# Mutating a nanobody against 16S rRNA aminocarboxypropyltransferase

The starting design was a 114-residue nanobody set against a mostly helical patch of 16S rRNA aminocarboxypropyltransferase from unclassified Thermoplasmatales. Nothing was assayed: all structures and binding effects were predicted by a model.

Target: MLDADDAIQKPRILFAYLGEDDPTKSTMLKLKRFGLAEKTGMKKISQTLSLTPFADVFVTPADSAIILERGISVIDGSWARIEGIRNLRMRFPRKLPLLVPANPVNFGKPGKLSSVEAIAAALYICGFRSSSTLVLSKFNWGMQFLKVNMEPLEEYSSCSSQEDVTKAESLFF

Starting nanobody: QVQLVESGGGLVQAGGSLRLSCAASGSTSLFGSMGWYRQAPGKQRELVAAIKAFIGAEYADSVKGRFTLSRDNAKNTVYLQMNSLKPEDTAVYYCNVRRRKDYWGQGTQVTVSS

Folding the sequences together gives this model.
Amino acid sequence: MLDADDAIQKPRILFAYLGEDDPTKSTMLKLKRFGLAEKTGMKKISQTLSLTPFADVFVTPADSAIILERGISVIDGSWARIEGIRNLRMRFPRKLPLLVPANPVNFGKPGKLSSVEAIAAALYICGFRSSSTLVLSKFNWGMQFLKVNMEPLEEYSSCSSQEDVTKAESLFF
Amino acid sequence: QVQLVESGGGLVQAGGSLRLSCAASGSTSLFGSMGWYRQAPGKQRELVAAIKAFIGAEYADSVKGRFTLSRDNAKNTVYLQMNSLKPEDTAVYYCNVRRRKDYWGQGTQVTVSS
């Protein structure tokens, strides 16, 4: 029998860190320092819902069960190092539809999300809004990400098919 | 309920310029697309220019280089700068805004005399 605290579940957030010359730039290492994300290896990542730009399948609300059961993950590192893993097999690879980043490195450049923005977007789309807000709250630009993307995220969170996501994306992009 | 307030139409000589404006009020939502269509007598309504919330504008071939569309997302307002006007640009111009549903203005007449 689950007690009352076990009835409230938050998705596990995981990442594989491929390295950066300046680790203070990693949004996922920052989340780890706050106890909000777990660093792990690629074997574990492959068994989660994995956010990757190389996936053919958009995140939809239907993915919430996978996220609750297995966790959600991202591979955190430079673009060159991420490109080197393009062909790794993932069990549940997902991509995000277009969104506008608020992080200072890629501000305003659709699709160029930081790792925390990608995680927060997927959590929002899948109905884990408290978790999405919480991870973004650790960044001074984090709440701006939700403000800028409120309408796209609401449209994506109402999608039930891949075609719905494409149509929703085309409303704004 | 969304209301569209159009302005800027009128009569102008060929080679002249006009600036159309359309403000969408009565909605707090960001519209995904804003723009202008036009309809000349006896013709179907055609796209002139449209701009989405987060990417640049698209234009009908007949107006590229002469017309410039811009939008102010905070005010839900779209502007069409029409330069080098030609008699074939004569039409009723309709503001269009879209987020799952199309909303249309009442139209404003643009007449380009030779």

Numbering runs sequentially along each chain. V100, P110 and all residues from K147 onward belong to the target; the others named belong to the nanobody.

CDR2 met the target's hydrophobic end through K52, F54 and I55. In CDR1, L30 rested against target E151, while R99 and R100 of CDR3 formed salt bridges with target E155. Each design was compared with the template, the best design up to that point.

## F54H/I55L

In CDR2, F54 lay against target V100, P152, F172 and F173, its backbone hydrogen-bonded to that of F172, and I55 touched F173. The pair of mutations was predicted to impair binding. No reliable pose emerged; polar histidine may have suited the hydrophobic patch poorly.

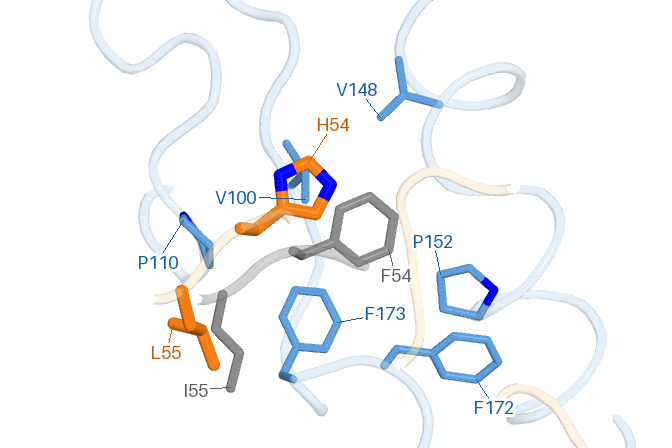
F54H/I55L near target V100, P152, F172 and F173, with old side chains gray, new ones orange and target residues blue. Each close-up shows one of several predicted models, with close polar atoms joined by dashes; a bond that most other predictions lack is treated as absent in the text.

## F54Y/R99N

This design added a hydroxyl to F54 and replaced R99, which touched target E151 and paired with E155. Computed binding went down. The nanobody could not be placed with confidence, perhaps because the hydroxyl fitted badly or asparagine could not form the salt bridge.

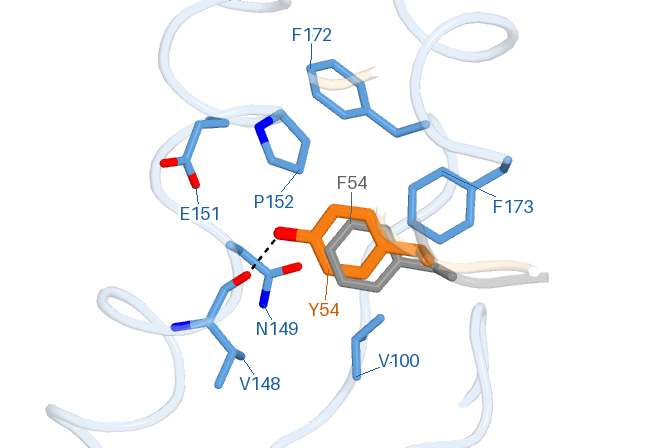
F54Y near target V100, P152, F172 and F173.

## G32Y/A53I/I55Y

G32 in CDR1 grazed target L171 and F172, A53 in CDR2 grazed F172, and I55 lay on F173. Enlarging all three was expected to hurt. The pose became uncertain, possibly through crowding.

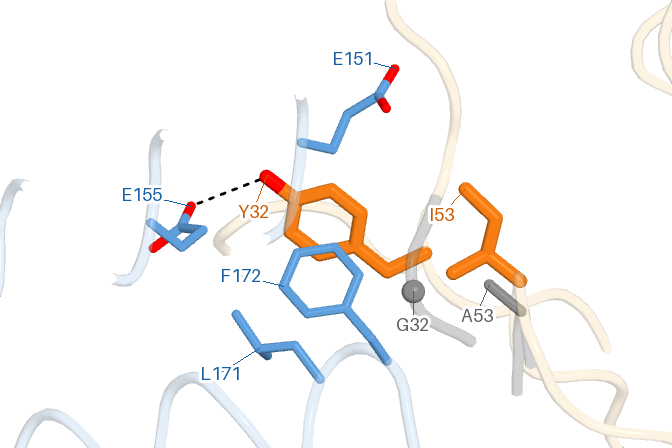
G32Y/A53I near target E151, L171 and F172.

## T28S/S29H/L30R

In CDR1, T28 had no stable contact, S29 brushed target E151, and L30 rested on it. These mutations were predicted to improve binding and became the template. S28 stayed free, and H29 settled against E151. R30 formed a salt bridge and a backbone hydrogen bond with E151, and also hydrogen-bonded to the V148 backbone. Charge pairing probably helped, though arginine was not tested alone.

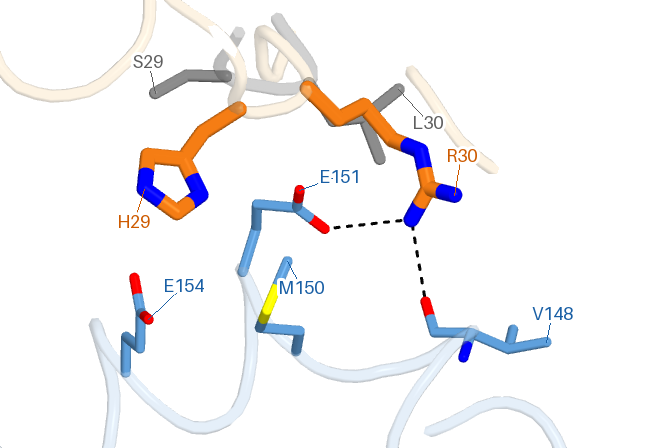
S29H/L30R near target V148 and E151.

## F31V/G32N

F31 made no lasting target contact, and G32 only skimmed target L171 and F172. Computed binding fell sharply, with no dependable pose. Such sparse contacts did not explain the loss; the shape of CDR1 may have suffered.

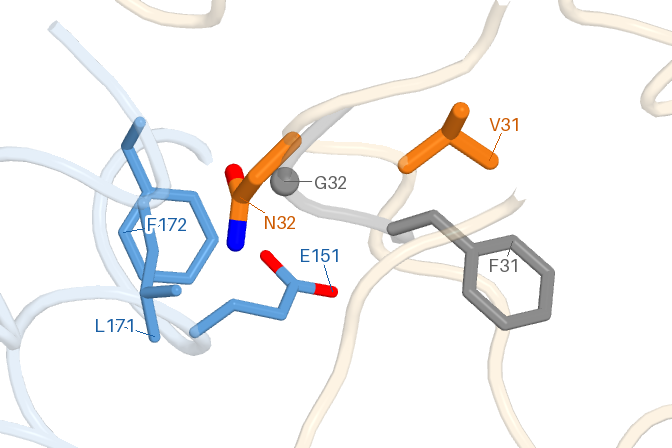
F31V/G32N, overlaid on the template's pose, near target E151, L171 and F172.

## G32L/I55V/R98Y

G32 and R98 of CDR3 both bordered target L171, and I55 touched F173. The combination was expected to hurt badly. No pose was trustworthy, and although leucine may have crowded position 32, no single mutation could be blamed.

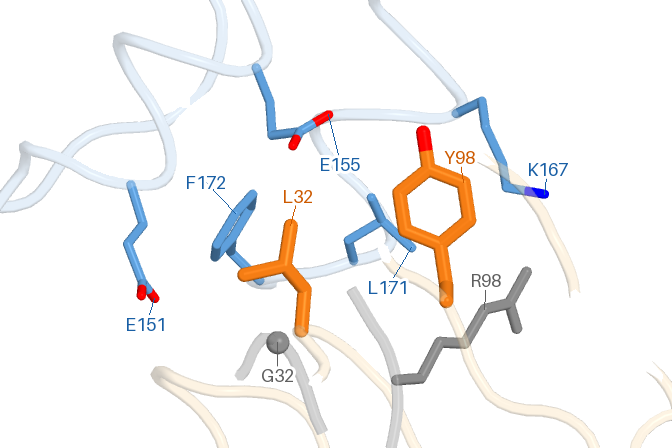
G32L/R98Y near target L171 and F172.

## A53I

In the template, A53 lay against target F172. On its own, isoleucine was predicted to improve binding, and it was kept. It met the same ring, probably covering it more fully. Its earlier companions, G32Y and I55Y, thus became the likelier causes of that design's decline.

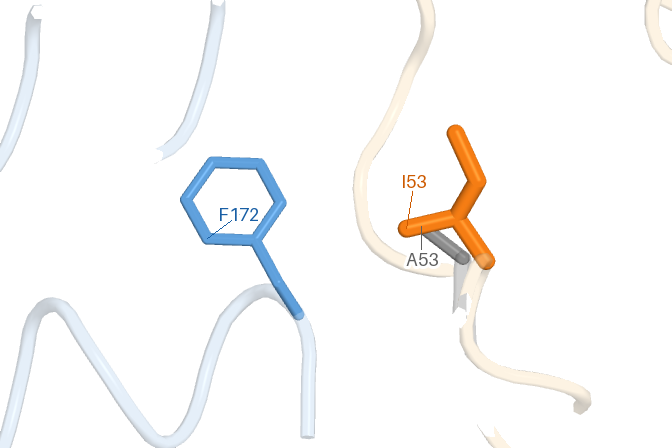
A53I beside target F172.

## S33E/I55G/R99Y

S33 in CDR1 grazed target L171, I55 touched F173, and R99 contacted E151 and paired with E155. Computed binding went up, and all three mutations were carried forward. Y99 lay against E151, E155 and F172 and hydrogen-bonded to E155. E33 and G55 made only glancing contacts, and R100 no longer pressed against E155. Tyrosine plausibly suited this boundary between acidic and aromatic surfaces, though its contribution was not isolated.

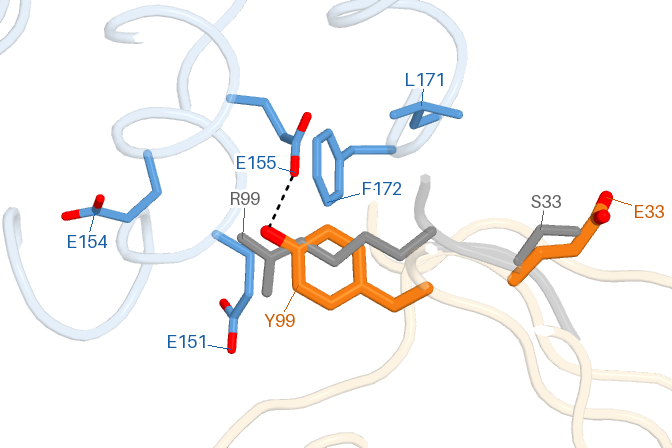
S33E/R99Y near target E151, E155, L171 and F172.

## R30L/I53F

R30 engaged target V148 and E151, while I53 covered F172. Replacing both was predicted to impair binding severely. The pose shifted, leaving L30 without a stable partner. F53 and F31 met E151 and F172, but K52 lost F172, and Y99 exchanged E151 and F172 for L171. The new aromatic contacts apparently could not offset the lost salt bridge and rearranged interface.

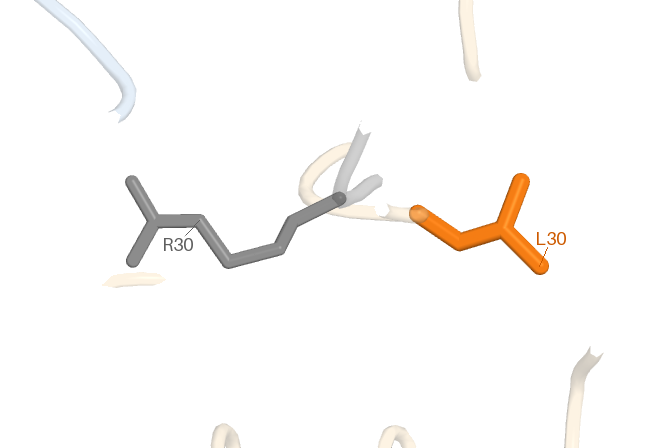
R30L, with the template overlaid on the new pose and no target residue close enough to draw.

## K52F

K52 hydrogen-bonded to the backbone of target S170 and lay along F172 and F173. This single mutation was expected to hurt greatly. No credible pose remained. Lysine offers a flexible hydrocarbon stem and a hydrogen-bonding tip, and a rigid ring presumably could not replace both.

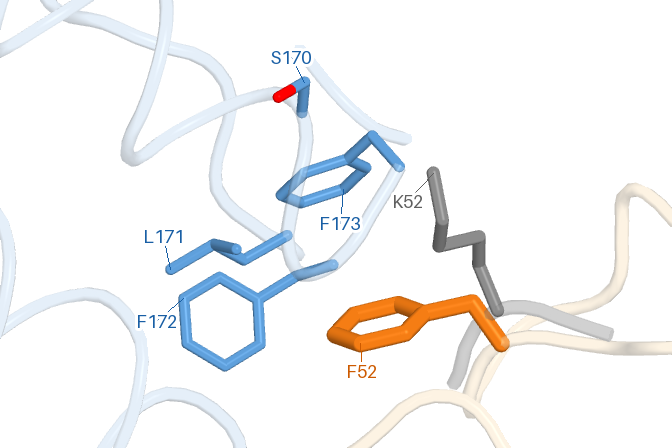
K52F, overlaid on the template's pose, near target S170, F172 and F173.

## R30I/G32A/Y99R

R30 paired with target E151, G32 skimmed L171 and F172, and Y99 spanned E151, E155 and F172. Computed binding dropped steeply, and the pose was unresolved. Giving up the interactions of both R30 and Y99 was a plausible cause.

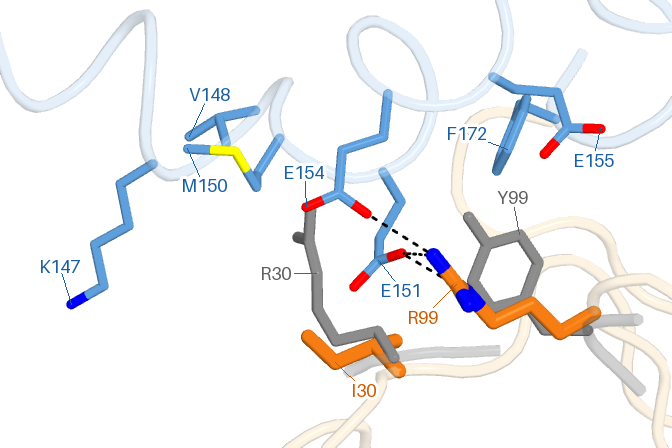
R30I/Y99R near target V148, E151, E155 and F172.

## F54L

By now F54 touched target V148 as well as V100, P152, F172 and F173. Leucine was predicted to impair binding greatly. It kept the backbone hydrogen bond to F172, and G55 gained one, but L54 missed V148 and Y99 no longer rested on E155. Hydrophobicity alone seemed insufficient without the ring's size and shape.

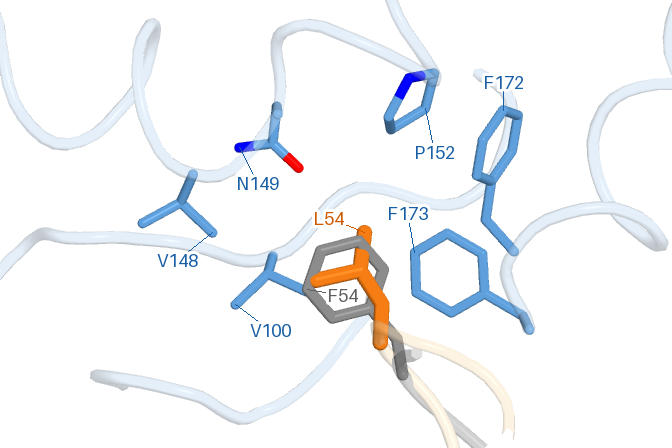
F54L near target V100, V148, P152, F172 and F173.

## S28L/H29F/F54T

S28 had no regular partner, H29 touched target E151, and F54 filled the hydrophobic patch. These mutations were expected to hurt substantially. The model found no convincing pose. Small, polar threonine probably left the patch underfilled, though the CDR1 changes may have contributed.

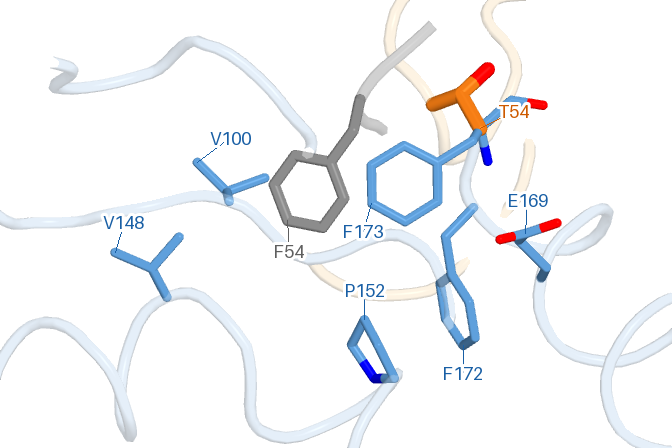
F54T, overlaid on the template's pose, near target V100, V148, P152, F172 and F173.

## F54E

Here the ring among target V100, V148, P152, F172 and F173 gave way to a carboxylate. Computed binding went far down, with no reliable placement. Burying a charge among nonpolar side chains was probably costly.

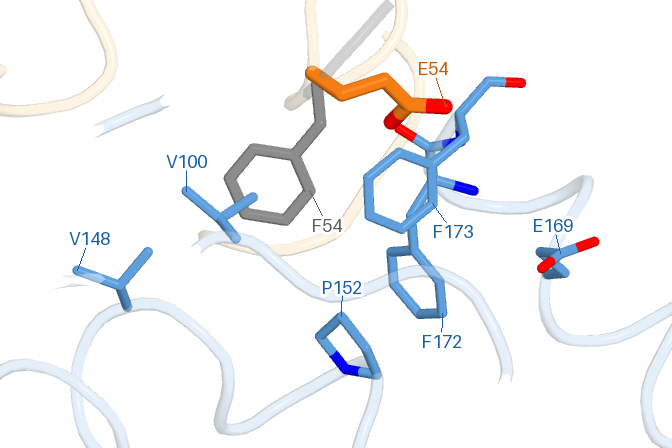
F54E, overlaid on the template's pose, near target V100, P152, F172 and F173.

## S28F/G32M

S28 lacked a lasting contact, and G32 brushed target L171 and F172. The pair was predicted to impair binding heavily. F28 found no partner, while M32 reached E155, L171 and F172. However, R30 lost its backbone hydrogen bond to E151, Y99 its hydrogen bond to E155, and K52 its contact with F173. Methionine's bulk may have displaced its neighbors.

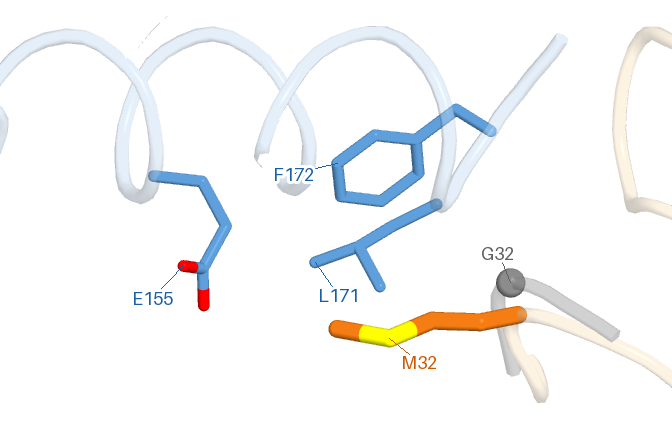
G32M near target E155, L171 and F172.

## G32A/A57P

G32 still only skimmed target L171 and F172, and A57 in CDR2 had no stable contact. This pair was expected to help and was kept. A32 nestled against both residues, K52 settled onto S170, and P57 stayed clear of the target. A methyl group may have filled a small gap, or proline may have stiffened CDR2. Alanine's earlier appearance in a poorer design had coincided with the loss of R30 and Y99.

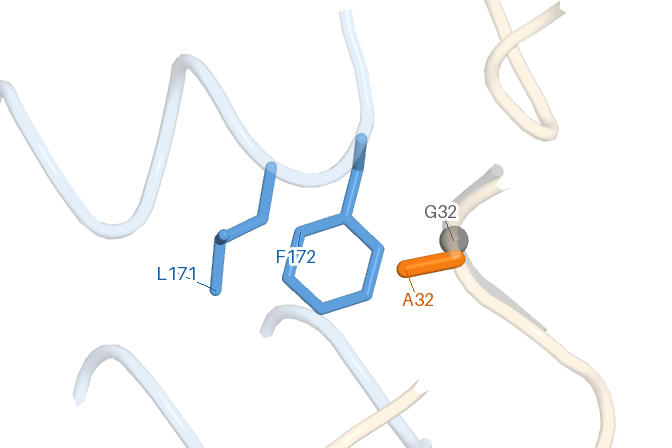
G32A beside target L171 and F172.

## The final design

The best design carried T28S/S29H/L30R/G32A/S33E/A53I/I55G/A57P/R99Y. Its computed binding was far better than that of the starting nanobody, and its interface was predicted with confidence.

Final nanobody: QVQLVESGGGLVQAGGSLRLSCAASGSSHRFAEMGWYRQAPGKQRELVAAIKIFGGPEYADSVKGRFTLSRDNAKNTVYLQMNSLKPEDTAVYYCNVRYRKDYWGQGTQVTVSS

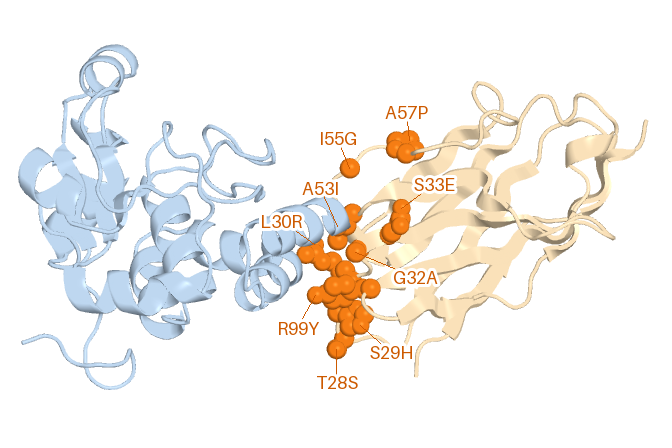
The final complex, with the target pale blue, the nanobody pale orange and mutated side chains as orange spheres.

## What the target asks of a binder

At the target's hydrophobic patch, the predictions favored phenylalanine at nanobody position 54, isoleucine at 53 against F172, and lysine at 52 to reach the S170 backbone. Along the acidic helix, they favored designs with R30 paired with E151, Y99 linking E155 to F172, and R100 paired with E155. Position 32 appeared to suit a small side chain such as alanine, although the support for positions 30, 32 and 99 came from combined mutations.

The predictions argued against replacing F54, putting an aromatic ring at 52, adding bulk at 32, or trading R30 for a hydrophobic residue. New contacts were not enough when they came at the expense of the salt bridge and hydrogen bonds already in place.